Q: The site on this target, a redoxin domain-containing protein from Streptomyces, poses a mixed chemical problem. One helix shows oily side chains interspersed with acidic ones, and nearby loops add a histidine, an arginine, a glutamate and more grease. A binder has to cover the oily parts without leaving the charges unanswered. These are the two chains.
Target sequence: MGDYVGDFALPGGSIEAGRFTRRTYMLCRQRGRVMLLFFSPALGRSDHLERLMAYADLLAERRQPPAWALWAISPDSLSSQEVTAHTRGLTTPLLADDDDGVARMFGLAPADSGRAPAVFLIAPDRTLLWKCLSPAPEALDVPGPFVQDLAH
Starting design: SEREAARRMRALLDFLRELIRKYARKAASARSERKRRYKSLLLRAARRRLRRLLQSPEYRRYRELQQ

Predicted complex (target, then binder):
Amino acid sequence: MGDYVGDFALPGGSIEAGRFTRRTYMLCRQRGRVMLLFFSPALGRSDHLERLMAYADLLAERRQPPAWALWAISPDSLSSQEVTAHTRGLTTPLLADDDDGVARMFGLAPADSGRAPAVFLIAPDRTLLWKCLSPAPEALDVPGPFVQDLAH
Amino acid sequence: SEREAARRMRALLDFLRELIRKYARKAASARSERKRRYKSLLLRAARRRLRRLLQSPEYRRYRELQQ
Repeated sequence: MGDYVGDFALPGGSIEAGRFTRRTYMLCRQRGRVMLLFFSPALGRSDHLERLMAYADLLAERRQPPAWALWAISPDSLSSQEVTAHTRGLTTPLLADDDDGVARMFGLAPADSGRAPAVFLIAPDRTLLWKCLSPAPEALDVPGPFVQDLAH
Repeated sequence: SEREAARRMRALLDFLRELIRKYARKAASARSERKRRYKSLLLRAARRRLRRLLQSPEYRRYRELQQ
């Protein structure tokens, strides 16, 4: 898939120095980064949260340019996401897509359909490099370049 | 605020310890190599998260308040 990804802006937050700092997250502002977007209809589900944490842990081992960033996107409220961040030790930015509009822009089924997590890898030039819809529960699906990093 | 921070730290410690137990159990009982590798990866990551937490200033302060 070489299609360009549309821009979006969402409210979100992440824990910084022990506090959940709220800000607007804009895809167009992520210059020079590879973006991994993790969509979930409900981050309170332990299986979705654990998969997000697995991606975050794999990215934390990455040392080669370009820089990669991971955002989690769900219709959960910012208040709910703040609690989740503190009680689960998440530093990943958690973005509130409360009308599911960004998920729909990415072609995902409605949140209330019980959709599986979905992951998109986006190049710094906004080209879609890879996506995984409905990942297998027993395996961590990763993009090919990421797999080479894991082999080391 | 101190009391809430302590509750959050206890919740986080309990969560990570339970996660480690869960992944160790799932890795040991996995019936395929692919499942075993995946659960082992998750187990290593969870142990790393707990190690980092135990080395954090927030945990040091939590320990001080428990005395």
What does the starting design place against that surface?

A: Structures and outcomes here all come from prediction; none has been measured. The starting design is a 67-residue minibinder whose helices 1 and 2 make the modelled contacts. From helix 1, Arg8 lies against the target's His86, Leu12 against Thr87, Arg88 and Gly89, Phe15 against Met53 and Arg88, and Lys22 forms a salt bridge with Glu50. From helix 2, Tyr38 covers the target's Leu140, Leu41 and Leu42 meet Leu58 and Ala54, and Arg48 and Arg49 pair with Glu61 and Asp57. Each edit below is tried on the running best, which at first is this design.

Q: A basic question to begin: what is p.Leu12Met, in helix 1, predicted to do to affinity for the target?

A: It is predicted to reduce it, so Leu12 stays. Leu12 rests on the target's Thr87, Arg88 and Gly89. With Met12 the model settles on no reliable placement, so no replacement contacts can be read. Both side chains are oily, so lost greasiness is not the explanation; the longer, more flexible methionine may simply fit less well.

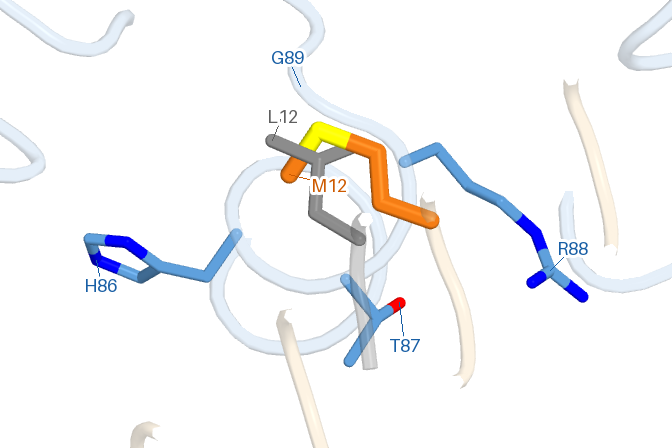
Close-up of p.Leu12Met, with the old side chain in gray, the new one in orange and the target's His86, Thr87, Arg88 and Gly89 in blue. These views use one predicted model apiece and draw its polar contacts as dashes; the discussion ignores those that don't recur across predictions.

Q: True or false: the variant carrying p.Arg8Tyr and p.Ala45Leu together is predicted to outperform the running best in binding the target.

A: False; it is predicted to underperform by a wide margin, and both edits are dropped. Arg8, in helix 1, lies against the target's His86, and Ala45, in helix 2, touches Asp57. The variant has no dependable pose, so the contacts cannot explain the drop. Nor can the pair show which edit is responsible, or whether either would fail alone.

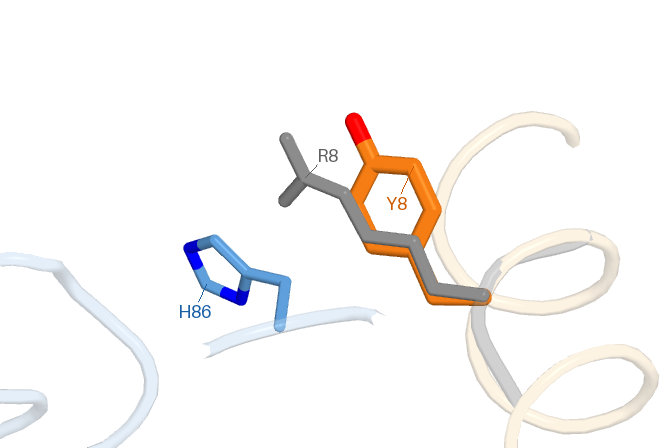
Close-up of p.Arg8Tyr, laid onto the earlier design's pose, with the target's His86.

Q: For a report, in short: what is the expected effect of p.Phe15Tyr, in helix 1, on binding?

A: It is expected to enhance binding, and Tyr15 is carried forward. Phe15 touches the target's Met53 and Arg88; Tyr15 keeps only Arg88 as the whole pose shifts. Binder Leu41 now reaches Ala54, Leu42 reaches Glu50 and Arg44 pairs with Asp57, while Arg8, Leu19 and Arg49 lose contacts. Tyrosine keeps the aromatic ring and adds a polar hydroxyl, which may suit this partly charged surface, but the mixed gains and losses do not settle the cause.

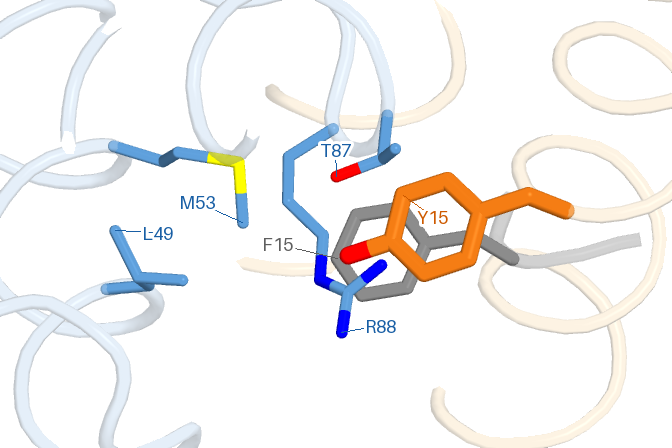
Close-up of p.Phe15Tyr with the target's Leu49, Met53, Thr87 and Arg88.

Q: Would the variant with p.Arg8Tyr and p.Lys39Tyr be preferred over the running best for engaging the target, by prediction?

A: Yes, it is predicted to bind better, and both tyrosines are carried forward. In the running best, Arg8 has no lasting contact and Lys39, in helix 2, only grazes Glu50 and Glu138. Now Tyr8 covers the target's His86 and Thr87, while Tyr39 packs against Glu138 and hydrogen-bonds to it. The pose shifts again: Ala11 and Leu12 meet Thr87 and Tyr15 regains Met53, though Arg44 loses its salt bridge. Tyrosine can offer both ring and hydroxyl, a plausible fit at each place, but the two edits' shares cannot be separated. Tyr8 also sat in a variant that failed, so its partners and background seem to matter.

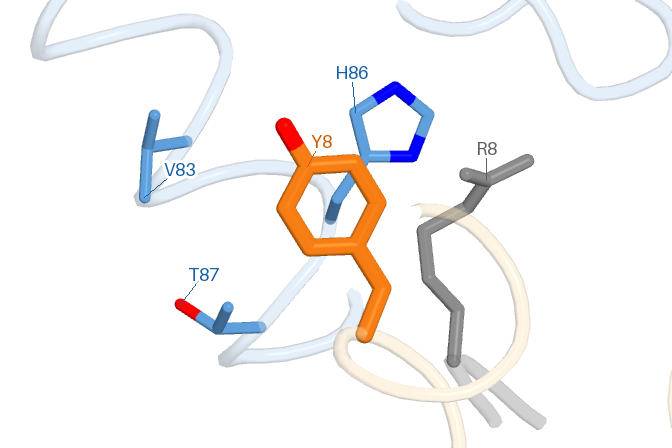
Close-up of p.Arg8Tyr with the target's Val83, His86 and Thr87.

Q: Claim: the variant with p.Tyr38Leu and p.Arg49Leu is predicted to be a better binder than the running best. Agree or disagree?

A: Disagree; it is predicted to bind far worse, and the running best stands. Both positions are in helix 2. Tyr38 covers the target's Glu138, Ala139 and Leu140. Arg49 packs on Met53, pairs with Asp57 and hydrogen-bonds to the backbone of Gly89. The variant yields no trustworthy pose. Leucine has no charge to offer Asp57, a likely part of the cost, but the joint test cannot divide the loss between the two edits.

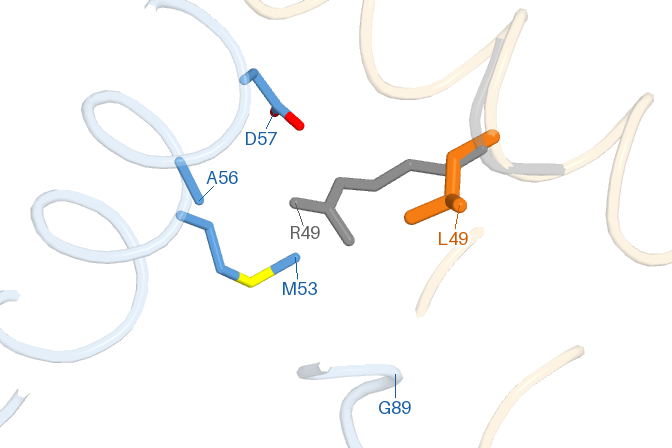
Close-up of p.Arg49Leu, laid onto the earlier design's pose, with the target's Met53, Ala56, Asp57 and Gly89.

Q: How does the variant with p.Leu12Val and p.Arg48Leu stack up against the running best on predicted binding?

A: Behind it, by prediction, so neither edit is kept. Val12 still meets the target's Thr87 and Gly89 but loses Arg88. In helix 2, Arg48 gives up its salt bridge with Glu61, and Leu48 hardly reaches that residue. Binder Arg44 picks up a salt bridge with Glu61 instead, yet the prediction still falls. The smaller valine and the lost charge are both candidate reasons; the pair does not isolate either.

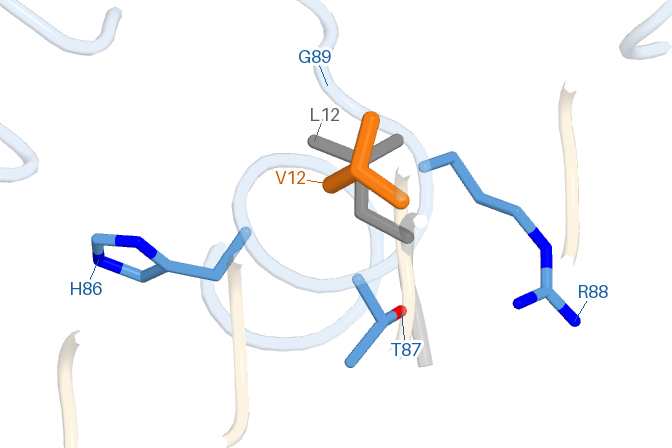
Close-up of p.Leu12Val with the target's His86, Thr87, Arg88 and Gly89.

Q: What is p.Tyr38His, in helix 2, predicted to do to affinity for the target?

A: It is predicted to reduce it greatly, and Tyr38 remains. That tyrosine lies over the target's Glu138, Ala139 and Leu140, and the histidine variant gives no pose firm enough to read. Histidine is aromatic too, but smaller and without the hydroxyl, so an aromatic ring of any kind is probably not enough here.

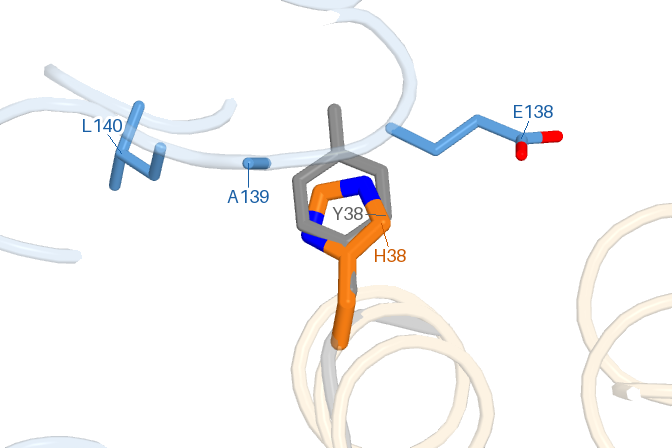
Close-up of p.Tyr38His, laid onto the earlier design's pose, with the target's Glu138, Ala139 and Leu140.

Q: True or false: with p.Leu12Pro and p.Lys22Ala, both in helix 1, the variant is predicted to outperform the running best.

A: False; it is predicted to underperform badly, and both edits are set aside. Leu12 touches the target's Thr87, Arg88 and Gly89, and Lys22 holds a salt bridge with Glu50. No confident placement survives the change. Proline tends to disrupt helices and alanine cannot pair with an acid, so either edit could plausibly hurt; the trial does not tell them apart.

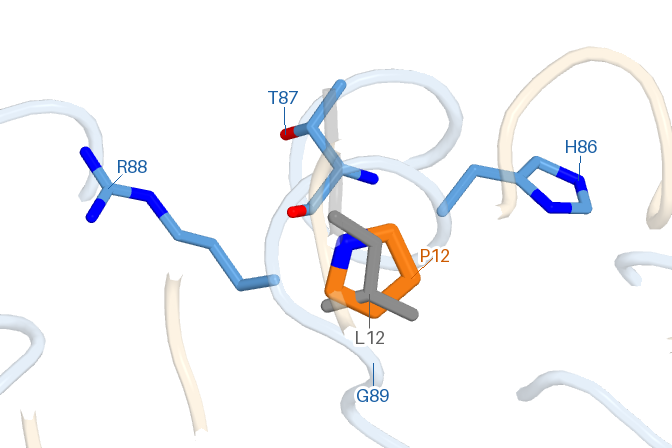
Close-up of p.Leu12Pro with the target's His86, Thr87, Arg88 and Gly89.

Q: In brief, what is the expected effect of p.Tyr38Glu on binding?

A: It is expected to diminish binding, so Tyr38 stays. Glu38 keeps no lasting contact with the target's Glu138, Ala139 or Leu140. The damage spreads: binder Arg34 loses a hydrogen bond to the backbone of Glu138, and Lys35 and Tyr39 no longer pack on that residue. Placing one negative charge near another is a likely reason.

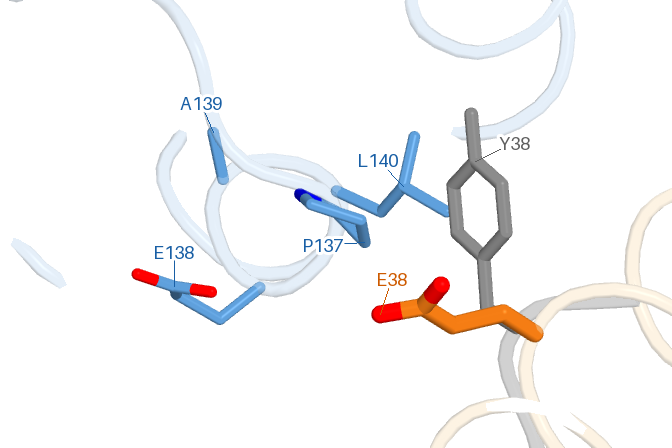
Close-up of p.Tyr38Glu with the target's Pro137, Glu138, Ala139 and Leu140.

Q: Would p.Tyr38Arg, which puts a positive charge at that same position, be preferred over the running best, by prediction?

A: No, the running best is predicted to bind much better, and it is retained. Tyr38 packs on the target's Glu138, Ala139 and Leu140; Arg38 leaves the model without a settled pose. Opposite charge near Glu138 evidently does not make up for the loss in these predictions. The tyrosine's broad ring, resting on oily and acidic neighbours alike, is probably what matters.

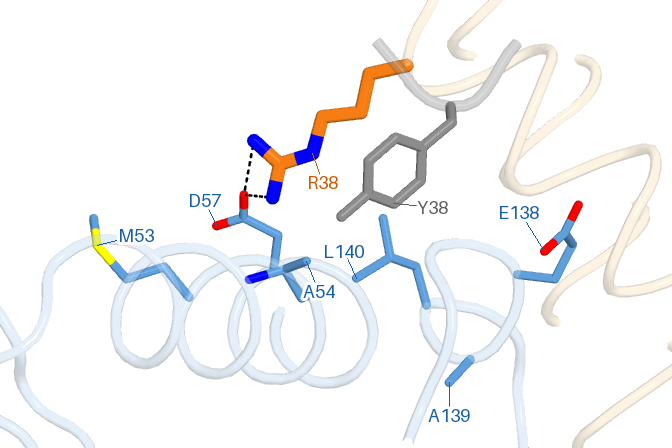
Close-up of p.Tyr38Arg with the target's Met53, Ala54, Asp57, Glu138, Ala139 and Leu140.

Q: Claim: the variant with p.Tyr39Glu, in helix 2, and p.Glu58Tyr, in helix 3, is predicted to be a better binder than the running best. Agree or disagree?

A: Disagree; it is predicted to bind far worse, and neither edit is kept. Tyr39 packs on and hydrogen-bonds to the target's Glu138, whereas Glu58 only skims Gly18. The variant has no pose worth interpreting. Glu39 would bring a negative charge towards Glu138, which may account for much of the loss, but the contribution of Tyr58 is unknown.

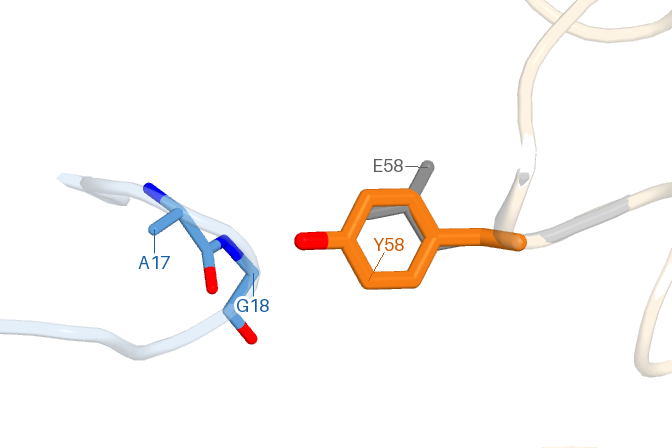
Close-up of p.Glu58Tyr, laid onto the earlier design's pose, with the target's Ala17 and Gly18.

Q: How does p.Ala45Leu, in helix 2 and now on its own, stack up against the running best on predicted binding?

A: Ahead of it, by prediction, and Leu45 is carried forward. Ala45 touches only the target's Asp57; Leu45 reaches Ala54, Asp57 and Leu58. Binder Arg44 gains a salt bridge with Glu61, and Arg48 and Arg49 pack more fully on Glu61 and Asp57, while Leu42 gives up Ala54. The larger oily side chain probably covers more of the target's grease. The same edit was part of a failed pair on the starting design, so the background matters.

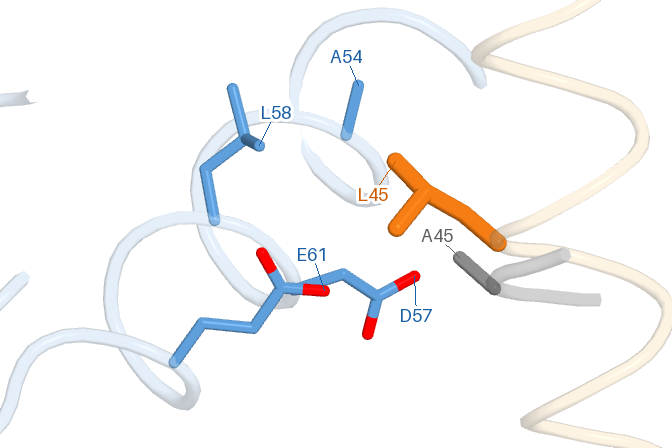
Close-up of p.Ala45Leu with the target's Ala54, Asp57, Leu58 and Glu61.

Q: What are p.Arg36Asn and p.Arg49Ser, both in helix 2, predicted to do together to affinity for the target?

A: They are predicted to reduce it sharply, so both arginines stay. Arg36 has no lasting target contact. Arg49 packs on the target's Met53 and Asp57, forms a salt bridge with Asp57 and hydrogen-bonds to the backbone of Gly89. The variant's pose is too uncertain to read. Serine is short and uncharged, so losing Arg49 is the likelier cause, though the edits were not tested apart.

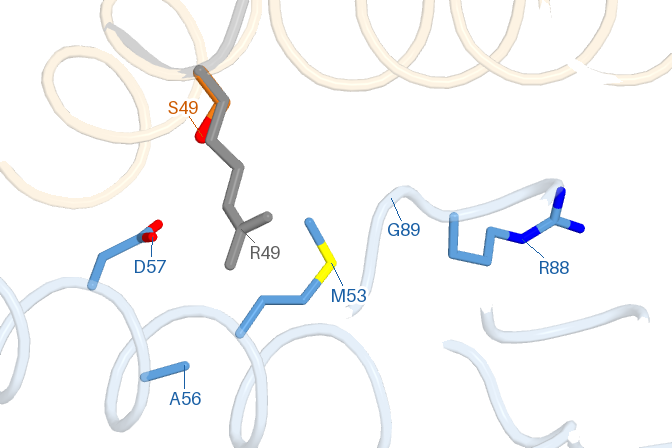
Close-up of p.Arg49Ser, laid onto the earlier design's pose, with the target's Met53, Ala56, Asp57, Arg88 and Gly89.

Q: True or false: the variant with p.Leu12Ala and p.Arg48Gly is predicted to outperform the running best in binding the target.

A: True, it is predicted to outperform it, and both edits are carried forward. Yet the local contacts shrink: Ala12 only brushes His86, Thr87, Arg88 and Gly89 of the target, and Gly48 loses the packing and salt bridge with Glu61. Elsewhere, binder Leu19 gains Met53 and Arg52 gains a salt bridge with Asp57. Those gains may help, but the contacts do not clearly explain the result, and the edits' effects remain entangled.

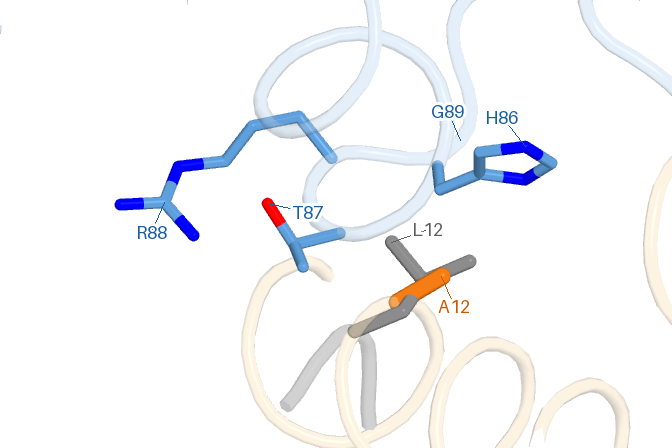
Close-up of p.Leu12Ala with the target's His86, Thr87, Arg88 and Gly89.

Q: What is the expected effect of p.Met9Phe, in helix 1, on binding?

A: It is expected to have next to no effect, and Met9 stays. Neither Met9 nor Phe9 has a lasting contact with the target, so a larger aromatic side chain here has little to act on.

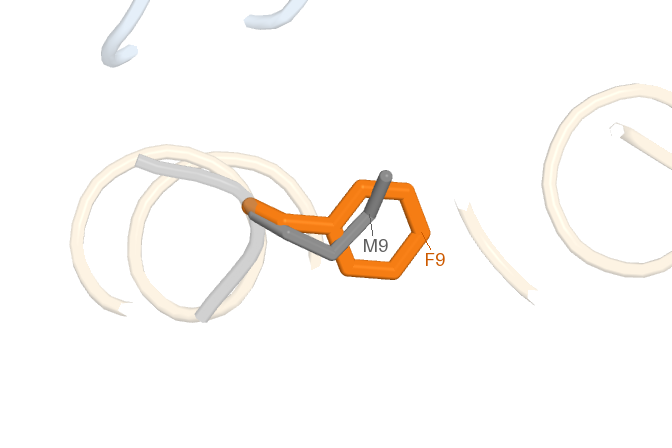
Close-up of p.Met9Phe, where no target residue is close enough to be drawn.

Q: Would the variant with p.Gln55Ala, in helix 2, and p.Leu65Val, in helix 3, be preferred over the running best, by prediction?

A: No; neither is predicted to bind appreciably better, and the running best is unchanged. None of the old or new side chains keeps a contact with the target, which fits the flat result.

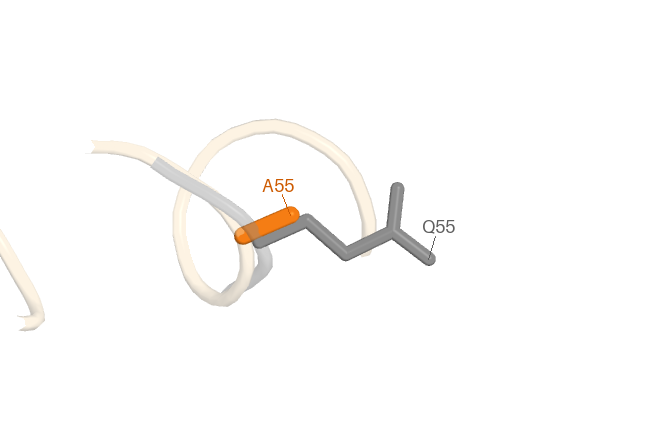
Close-up of p.Gln55Ala, where no target residue is close enough to be drawn.

Q: Which design is the overall best, then, and what does it carry?

A: It is the variant that took on Ala12 and Gly48, which also holds Tyr8, Tyr15, Tyr39 and Leu45. It is predicted to bind far better than the starting design, with a confidently modelled interface.
Final design: SEREAARYMRAALDYLRELIRKYARKAASARSERKRRYYSLLLRLARGRLRRLLQSPEYRRYRELQQ

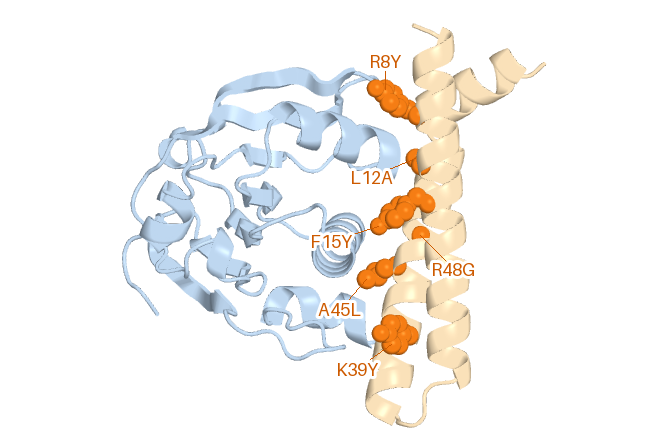
The whole final complex, with the target in pale blue, the binder in pale orange and the side chains that differ from the start as orange spheres.

Q: What does this target want from a binder?

A: The predictions favor tyrosine at 38, over the target's Glu138, Ala139 and Leu140. Histidine, glutamate and arginine each lose there alone, and leucine loses in a pair. They also favor arginine at 49, facing Asp57 and Gly89: leucine and serine both lose, though each came with another edit.

Leucine at 45 suits the oily stretch around Ala54 and Leu58, at least in the later background. Tyrosine at 15 helps on its own. Tyrosines at 8 and 39 help as a pair, meeting His86 with Thr87 and Glu138 respectively. Lys22 and Lys35 answer Glu50 and Glu138, while Arg44 and Arg52 answer Glu61 and Asp57; these basic residues look worth keeping, but none was tested alone.

Position 12 is less clear. Methionine loses alone, valine and proline lose in pairs, and alanine wins only alongside Gly48, so more contact there is not plainly better.

What to avoid is acid near Glu138, the loss of Arg49's charge, and probably proline within helix 1. Edits at 9, or at 55 and 65 together, change little, as expected for positions away from the interface.